# Fitting a nanobody to a charged, partly greasy surface

A site that mixes acidic, basic and hydrophobic side chains poses an awkward problem: a binder has to cover the greasy parts without stranding the charges beside them. Here that site spans helices and loops of a methylated-DNA-[protein]-cysteine S-methyltransferase DNA binding domain-containing protein from Actinomycetota. All structures and outcomes below were computed, and none was measured.

Target sequence: MKRAPTSSVGLAVRAGRRTGPTPYARAVLDVVDRIPPGRVLTYGDVAELMGRGSPRTVGAVLSEHGREVPWQRVVQASGRPAEPYLREALVLLVEEGCPVQGERVDLAAARWDGQDSTGGR

Starting nanobody: EVQLVESGGGLVQPGGSLRLSCAASGFTVSVYPMAWFRQAPGKEREGVSGIFIALDRTYYADSVKGRFTISSDNAKNTVYLQMNSLRPEDTAVYYCARKKYGPGDDLDENYYHYWGKGTLVTVSS

Predicted complex (target, then binder):
């Protein structure tokens, strides 16, 4: 299980000295922090909910700053968590009650609709 | 609420042994990386050993390899540190800690969010 999928986004790469988050990075982290346990978004879903950015730039933010947010709740379009922490993400996702089949989240069952509400999720 | 309670510290002679316990509540010990840290008087807190039970991974600071063993009893939701061949330089307050989310194998205290109050180990004649 050491080979990454074709996409290596997430906590896979350290690009150098850590810095504080940019306004874009903070916006990404704020979205991710809102994802409820047992639910997920794809990297593209995060960008779409923000109305800016891309799967790649979301992944870069999580790679550098993701230790403080539920990074495991952001998965690839296939439902697969990104390397190098795929196995770790699956442990957390299963604990949170997220439906997982093999190495993939069942997106049909687990995708968050993006709504914060006093009653809606 | 996440809580970590250390116990098992005390006074021991050089060459002796102690087993520390970290009883956890509010989470399952097997799901999150956990670690032992220690702080000797006048020194910075340093990582001692870590465990990620779900993935069967353990790791140790070089200074304790071969003398200390980290383990768990999942039924008791408890992590242990067996300390053998103790030396005076092992004297410290020992802390149990858990990461919030991050999965890495580091012993960087800045990535550990939840901490116990510590248990004192004194190794002296």
């Amino acid at each position: 299980m050491k080979r990454a999928p074709t996409s290596s986004v997430g906590l896979a790469v350290r690009a150098g000295r850590r810095t504080g988050p940019t306004p874009y990075a903070r916006a990404v982290l704020d979205v991710v922090d809102r994802i409820p346990p047992g639910r997920v978004l794809t990297y593209g879903d995060v960008a779409e909910l923000m109305g800016r950015g891309s799967p790649r730039t979301v992944g870069a933010v999580l790679s550098e700053h993701g230790r403080e947010v539920p990074w495991q709740r952001v998965v690839q379009a296939s439902g697969r968590p990104a390397e190098p922490y795929l196995r770790e993400a699956l442990v957390l996702l299963v604990e949170e009650g997220c439906p997982v089949q093999g190495e993939r989240v069942d997106l049909a069952a687990a995708r968050w609709d993006g709504q914060d509400s006093t009653g809606g999720r | 609420e996440v809580q970590l309670v250390e116990s098992g510290g005390g006074l021991v002679q050089p060459g002796g042994s102690l087993r520390l316990s970290c009883a956890a509540s509010g989470f399952t010990v097997s799901v999150y990386p956990m670690a032992w840290f220690r702080q000797a008087p006048g020194k910075e807190r340093e990582g001692v050993s870590g465990i990620f039970i779900a993935l069967d991974r353990t790791y140790y600071a070089d200074s304790v390899k071969g003398r200390f063993t980290i383990s768990s009893d999942n039924a008791k939701n408890t992590v242990y540190l067996q300390m053998n061949s103790l030396r005076p330089e092992d004297t410290a307050v020992y802390y149990c800690a858990r990461k919030k989310y991050g999965p890495g194998d580091d012993l960087d205290e800045n990535y550990y969010h939840y901490w116990g109050k510590g248990t004192l180990v004194t190794v002296s004649s």

Numbering runs sequentially along each chain, without an antibody scheme. A script chose the nanobody mutations, making each variant from the baseline, the best design up to that point.

## The helical patch and its neighbouring loop

The L55Y and P103W variant was predicted to bind far less strongly than the baseline. In CDR2, L55 had rested against target R87, E88 and V91, while P103 in CDR3 met target W71, Y85 and E88. No reliable pose emerged. Two bulky rings may have crowded the interface, but neither can be blamed individually.

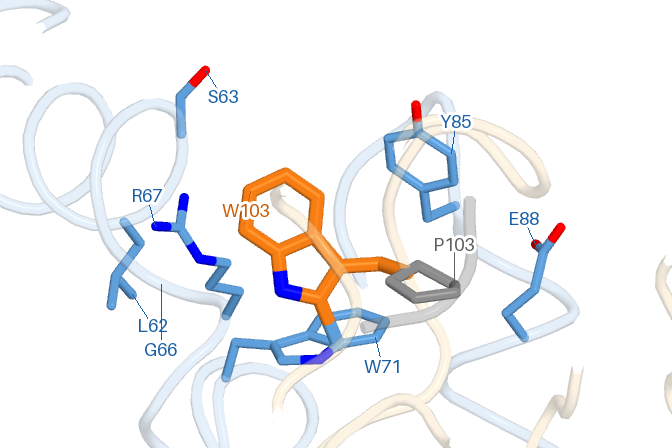
P103W near target W71, Y85 and E88, with the old side chain gray, the new one orange and target residues blue. Only one of the repeated predictions is pictured each time, with dashes for its possible hydrogen bonds; only those that persist from model to model count as bonds in the text.

Following Y101W, the target was expected to be bound far worse. Y101 had lain along target E68, V69 and P70, its backbone hydrogen-bonding to W71. The variant could not be placed with confidence, suggesting that an aromatic ring alone is not enough and that shape matters here.

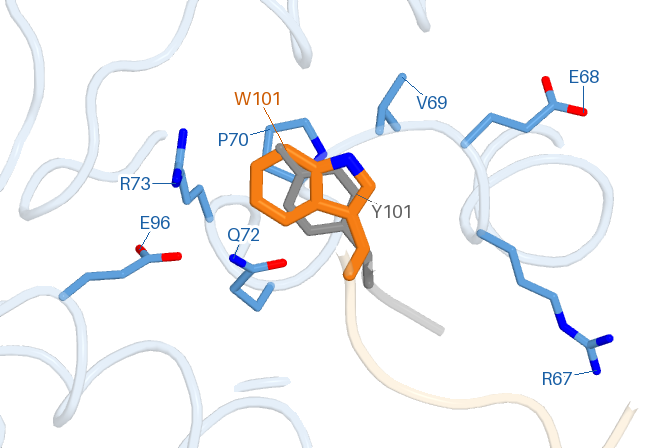
Y101W beside target E68, V69 and P70.

For V31L with L55P, modelled binding was far weaker than the baseline's. V31 in CDR1 had contacted target V91 and E95, near L55's patch, and the variant had no dependable pose. Leucine adds bulk and proline restricts the backbone, so either could have disturbed the fit.

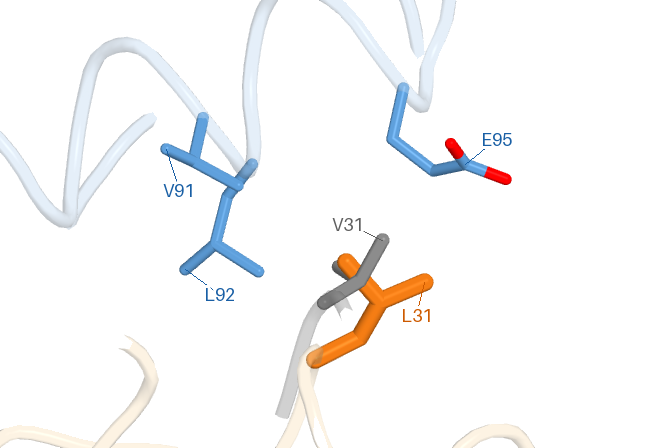
V31L beside target V91, L92 and E95.

## Around the target's E88 and R67

The R57L and Y111K variant was predicted to bind much less strongly. R57 in CDR2 had formed a salt bridge with target E88, and Y111 in CDR3 had leaned on target R67. The new pose was uncertain, but leucine cannot keep that bridge, and lysine may repel the arginine.

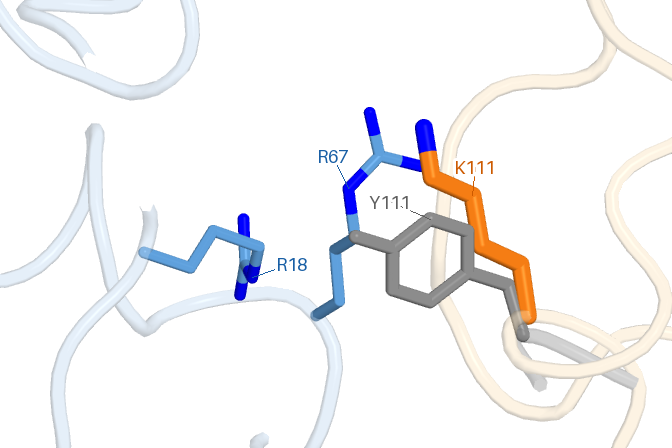
Y111K overlaid on the baseline pose, near target R18 and R67.

After Y101N and P103T, the target was expected to be bound far worse. The original CDR3 pair had covered target E68 through W71, along with Y85 and E88. No convincing arrangement was found for their polar replacements, which plausibly offered too little hydrophobic surface.

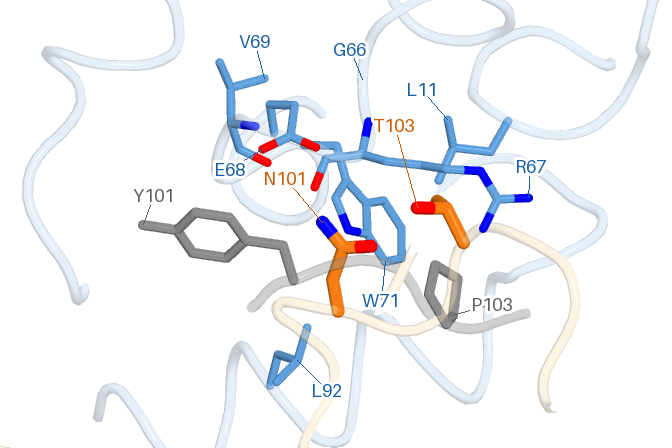
Y101N and P103T overlaid on the baseline pose, near target E68, V69 and W71.

With R57N and Y111R, computed binding was far weaker, and the pose unresolved. This pair also removed the charge facing target E88 and put a positive one where tyrosine had met target R67. Electrostatics could explain both double mutants, though neither position was tested alone.

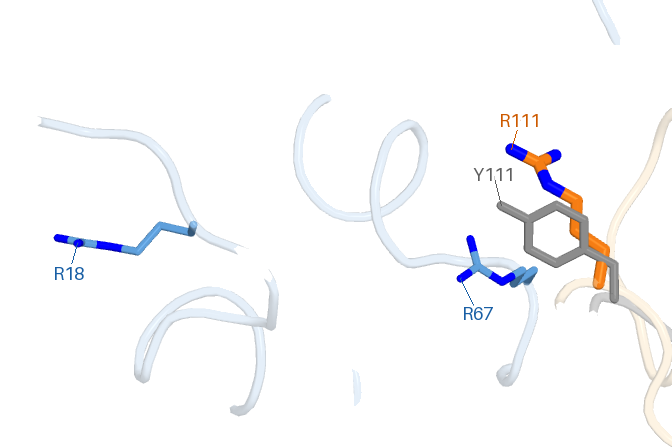
Y111R near target R18 and R67.

The D108Y variant was predicted to bind more strongly and became the baseline. D108 in CDR3 had no consistent partner, and the tyrosine only grazed target R3 and V9. Nearby, the binder's G102 gained a backbone-to-backbone hydrogen bond with target R67, so the benefit may have come indirectly, through the loop's conformation.

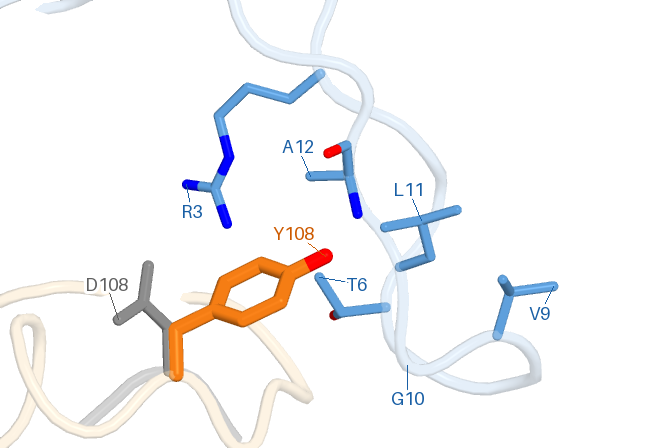
D108Y near target R3 and V9, with the old binder overlaid on the new pose.

## CDR1 and the target helix

Following Y32R and L55V, the target was expected to be bound far worse than by the D108Y baseline. R32 kept the tyrosine's contact with target L92 and added a salt bridge to E95. V55 lost target V91 but made a backbone hydrogen bond to R87. As the pose shifted, CDR3 gained contacts with target R67 and Y85, but the backbone bonds from binder Y101 and G102 disappeared, perhaps outweighing the gains.

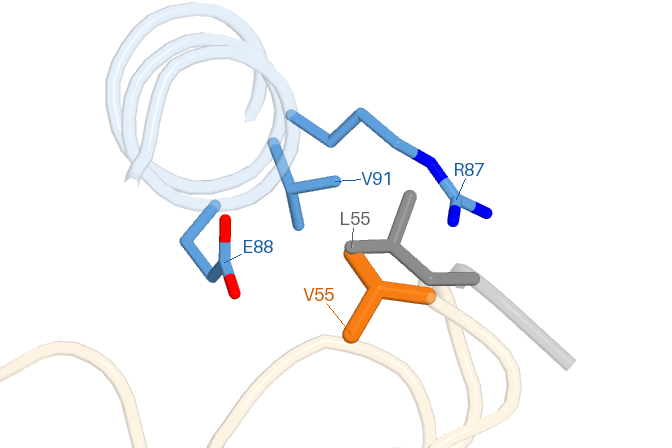
L55V beside target R87, E88 and V91.

For Y32R alone, modelled binding was far weaker. The arginine still touched target L92, now without a salt bridge, and binder H113 picked up a contact with target E68. An unpaired charge was probably a poor substitute for a ring against leucine.

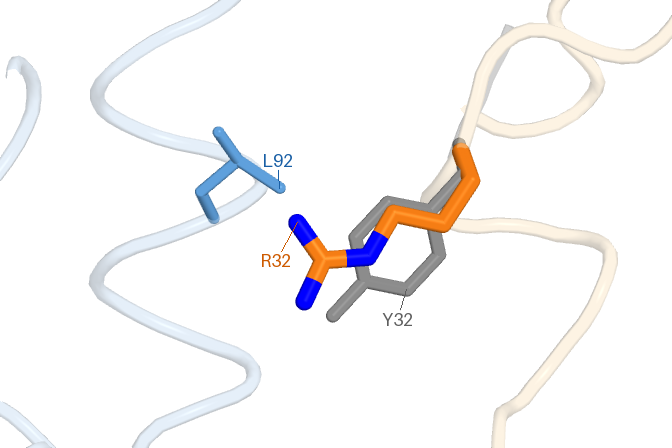
Y32R beside target L92.

The Y32N and F52Y variant was predicted to bind much less strongly and gave no trustworthy pose. Y32 had covered target L92, and F52 in CDR2 had covered target E88 and V91. Both mutations made these contacts more polar, which may suit the helix's hydrophobic face poorly.

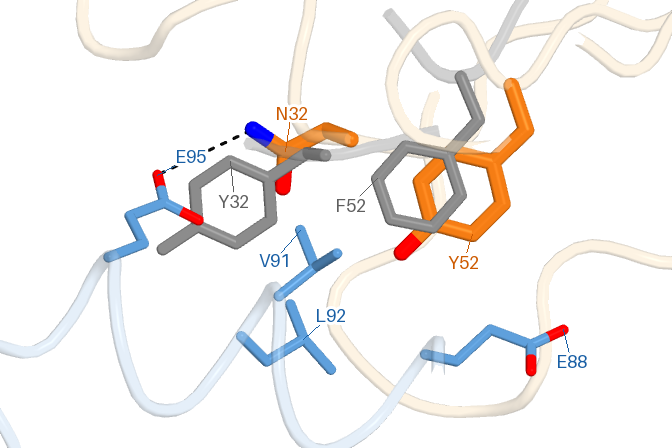
Y32N and F52Y near target E88, V91, L92 and E95.

After Y32R and K99E together, the target was expected to be bound better, and both were carried forward. R32 touched target L92 and paired with E95. In CDR3, K99 had no steady partner in the baseline, whereas E99 formed a salt bridge with target R67. The pose shifted: binder G102 lost its hydrogen bond, P103 reached target R67, and D105 engaged target R67 and Y85.

Since Y32R alone had fared badly, K99E made the difference in that background, plausibly by complementing the target's arginine. Whether it would help without R32 was not tested.

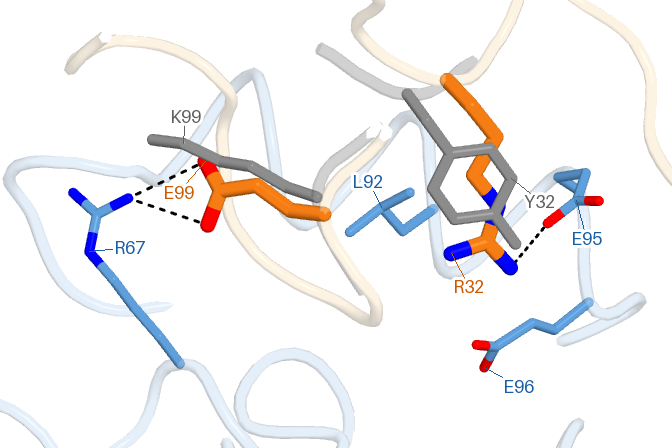
Y32R and K99E near target R67, L92 and E95.

## Along CDR2 and CDR3

With I53T, computed binding was about on par with the baseline, which stayed unchanged. Neither side chain at this CDR2 position made lasting contact with the target, consistent with its tolerating a more polar residue.

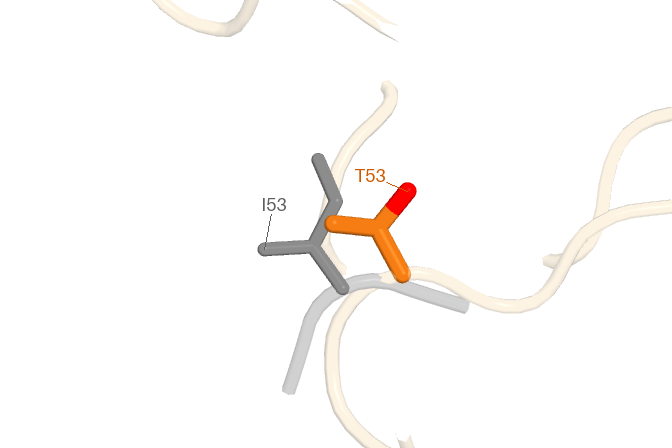
I53T, with no target residue close enough to draw.

The D105M variant was predicted to bind far less strongly. The aspartate had formed a salt bridge with target R67 and had both touched and hydrogen-bonded to Y85. Methionine held none of these contacts, and the pose moved, suggesting that the carboxylate helped anchor CDR3.

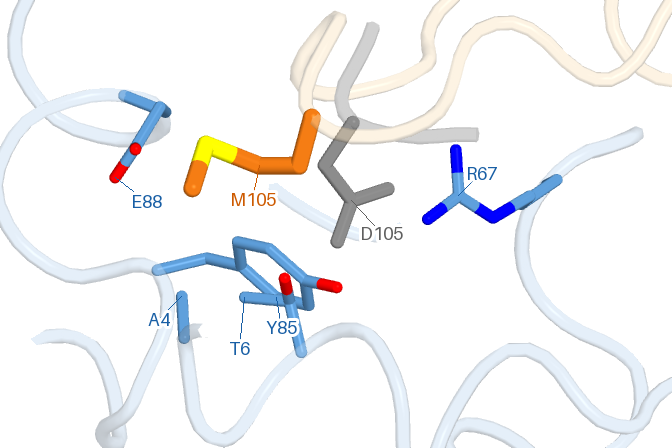
D105M near target R67, Y85 and E88.

Following Y101R and P103L, the target was expected to be bound far worse. R101 kept the backbone bond to target W71 and contacts with V69 and P70, but traded E68 for R67 and came close to R73, a likely source of repulsion. L103 retained proline's partners, while binder D105 lost its hold on target Y85. Either mutation could have contributed.

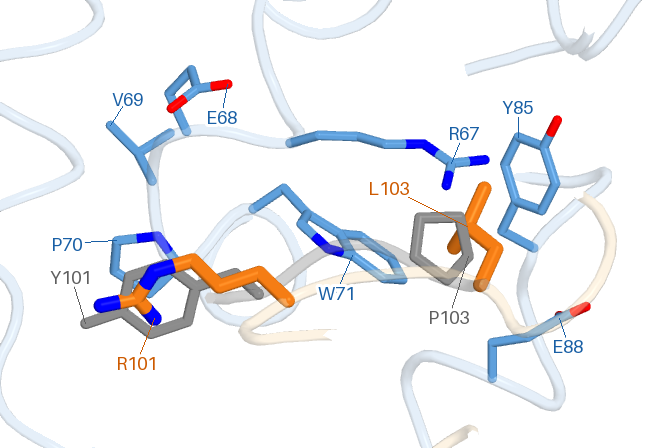
Y101R and P103L near target R67, V69, P70, W71 and Y85.

For A54L, modelled binding was far weaker. Both alanine and leucine touched target V91, so the contacts do not explain the drop. There may simply have been too little room for the larger side chain.

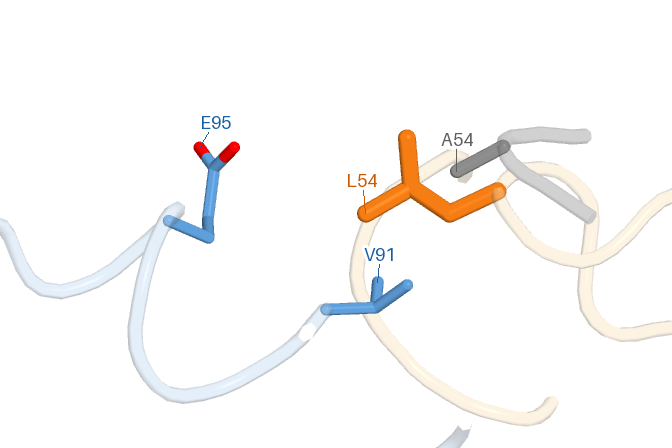
A54L near target V91 and E95.

The L55V and H113D variant was predicted to bind more strongly, and both mutations were kept. V55 held target R87 and E88 but left V91, while position 113 in CDR3 had no steady partner before or after. In the shifted pose, binder Y111 gained target E68, but R32 left target L92, Y108 left target R14, and E99 lost its bridge to target R67. These contacts do not readily explain the gain, and neither mutation can take the credit alone.

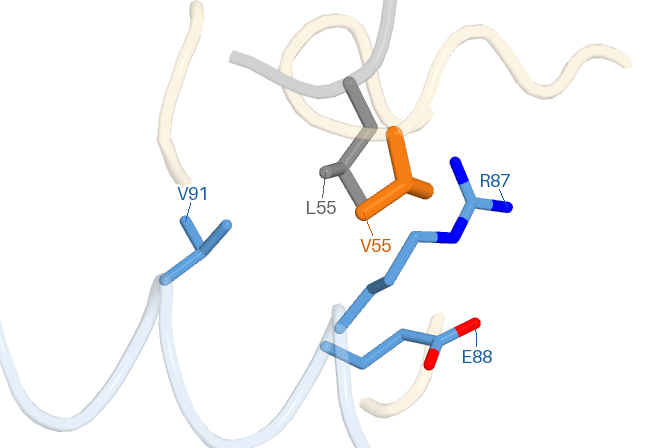
L55V beside target R87, E88 and V91.

## The interface as a whole

That variant was the best overall, carrying Y32R, L55V, K99E, D108Y and H113D. It had a confidently modelled interface and was predicted to bind far better than the starting nanobody.

Final nanobody: EVQLVESGGGLVQPGGSLRLSCAASGFTVSVRPMAWFRQAPGKEREGVSGIFIAVDRTYYADSVKGRFTISSDNAKNTVYLQMNSLRPEDTAVYYCAREKYGPGDDLYENYYDYWGKGTLVTVSS

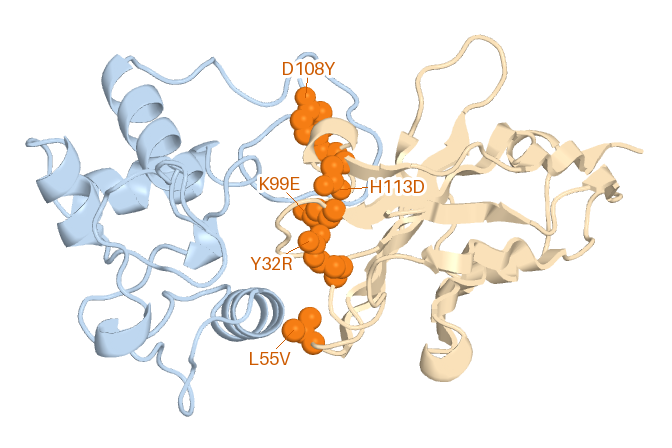
The final complex, with the target pale blue, the binder pale orange and side chains that differ from the start as orange spheres.

Against the target helix from R87 to E95, the predictions favor close hydrophobic packing from binder V31, F52, a small A54 and a compact V55. They favor positive charges alongside, with R57 facing target E88 and R32 facing target E95, although R32 appeared in improved designs only together with E99.

In CDR3, they favor tyrosine at 101 along target E68 to P70, with its backbone bonded to W71, and proline at 103 against target W71 and Y85. Binder D105 supplies the acid for target R67 and Y85, and Y111 covers target R67 and E68. At the edge, binder D106 and Y108 ended up against target R17.

The predictions argue against extra bulk at binder positions 54 and 101 and against removing the acid at 105. More tentatively, because these changes came in pairs, they disfavor losing R57, making the hydrophobic contacts more polar, or placing positive charge near target R67 and R73.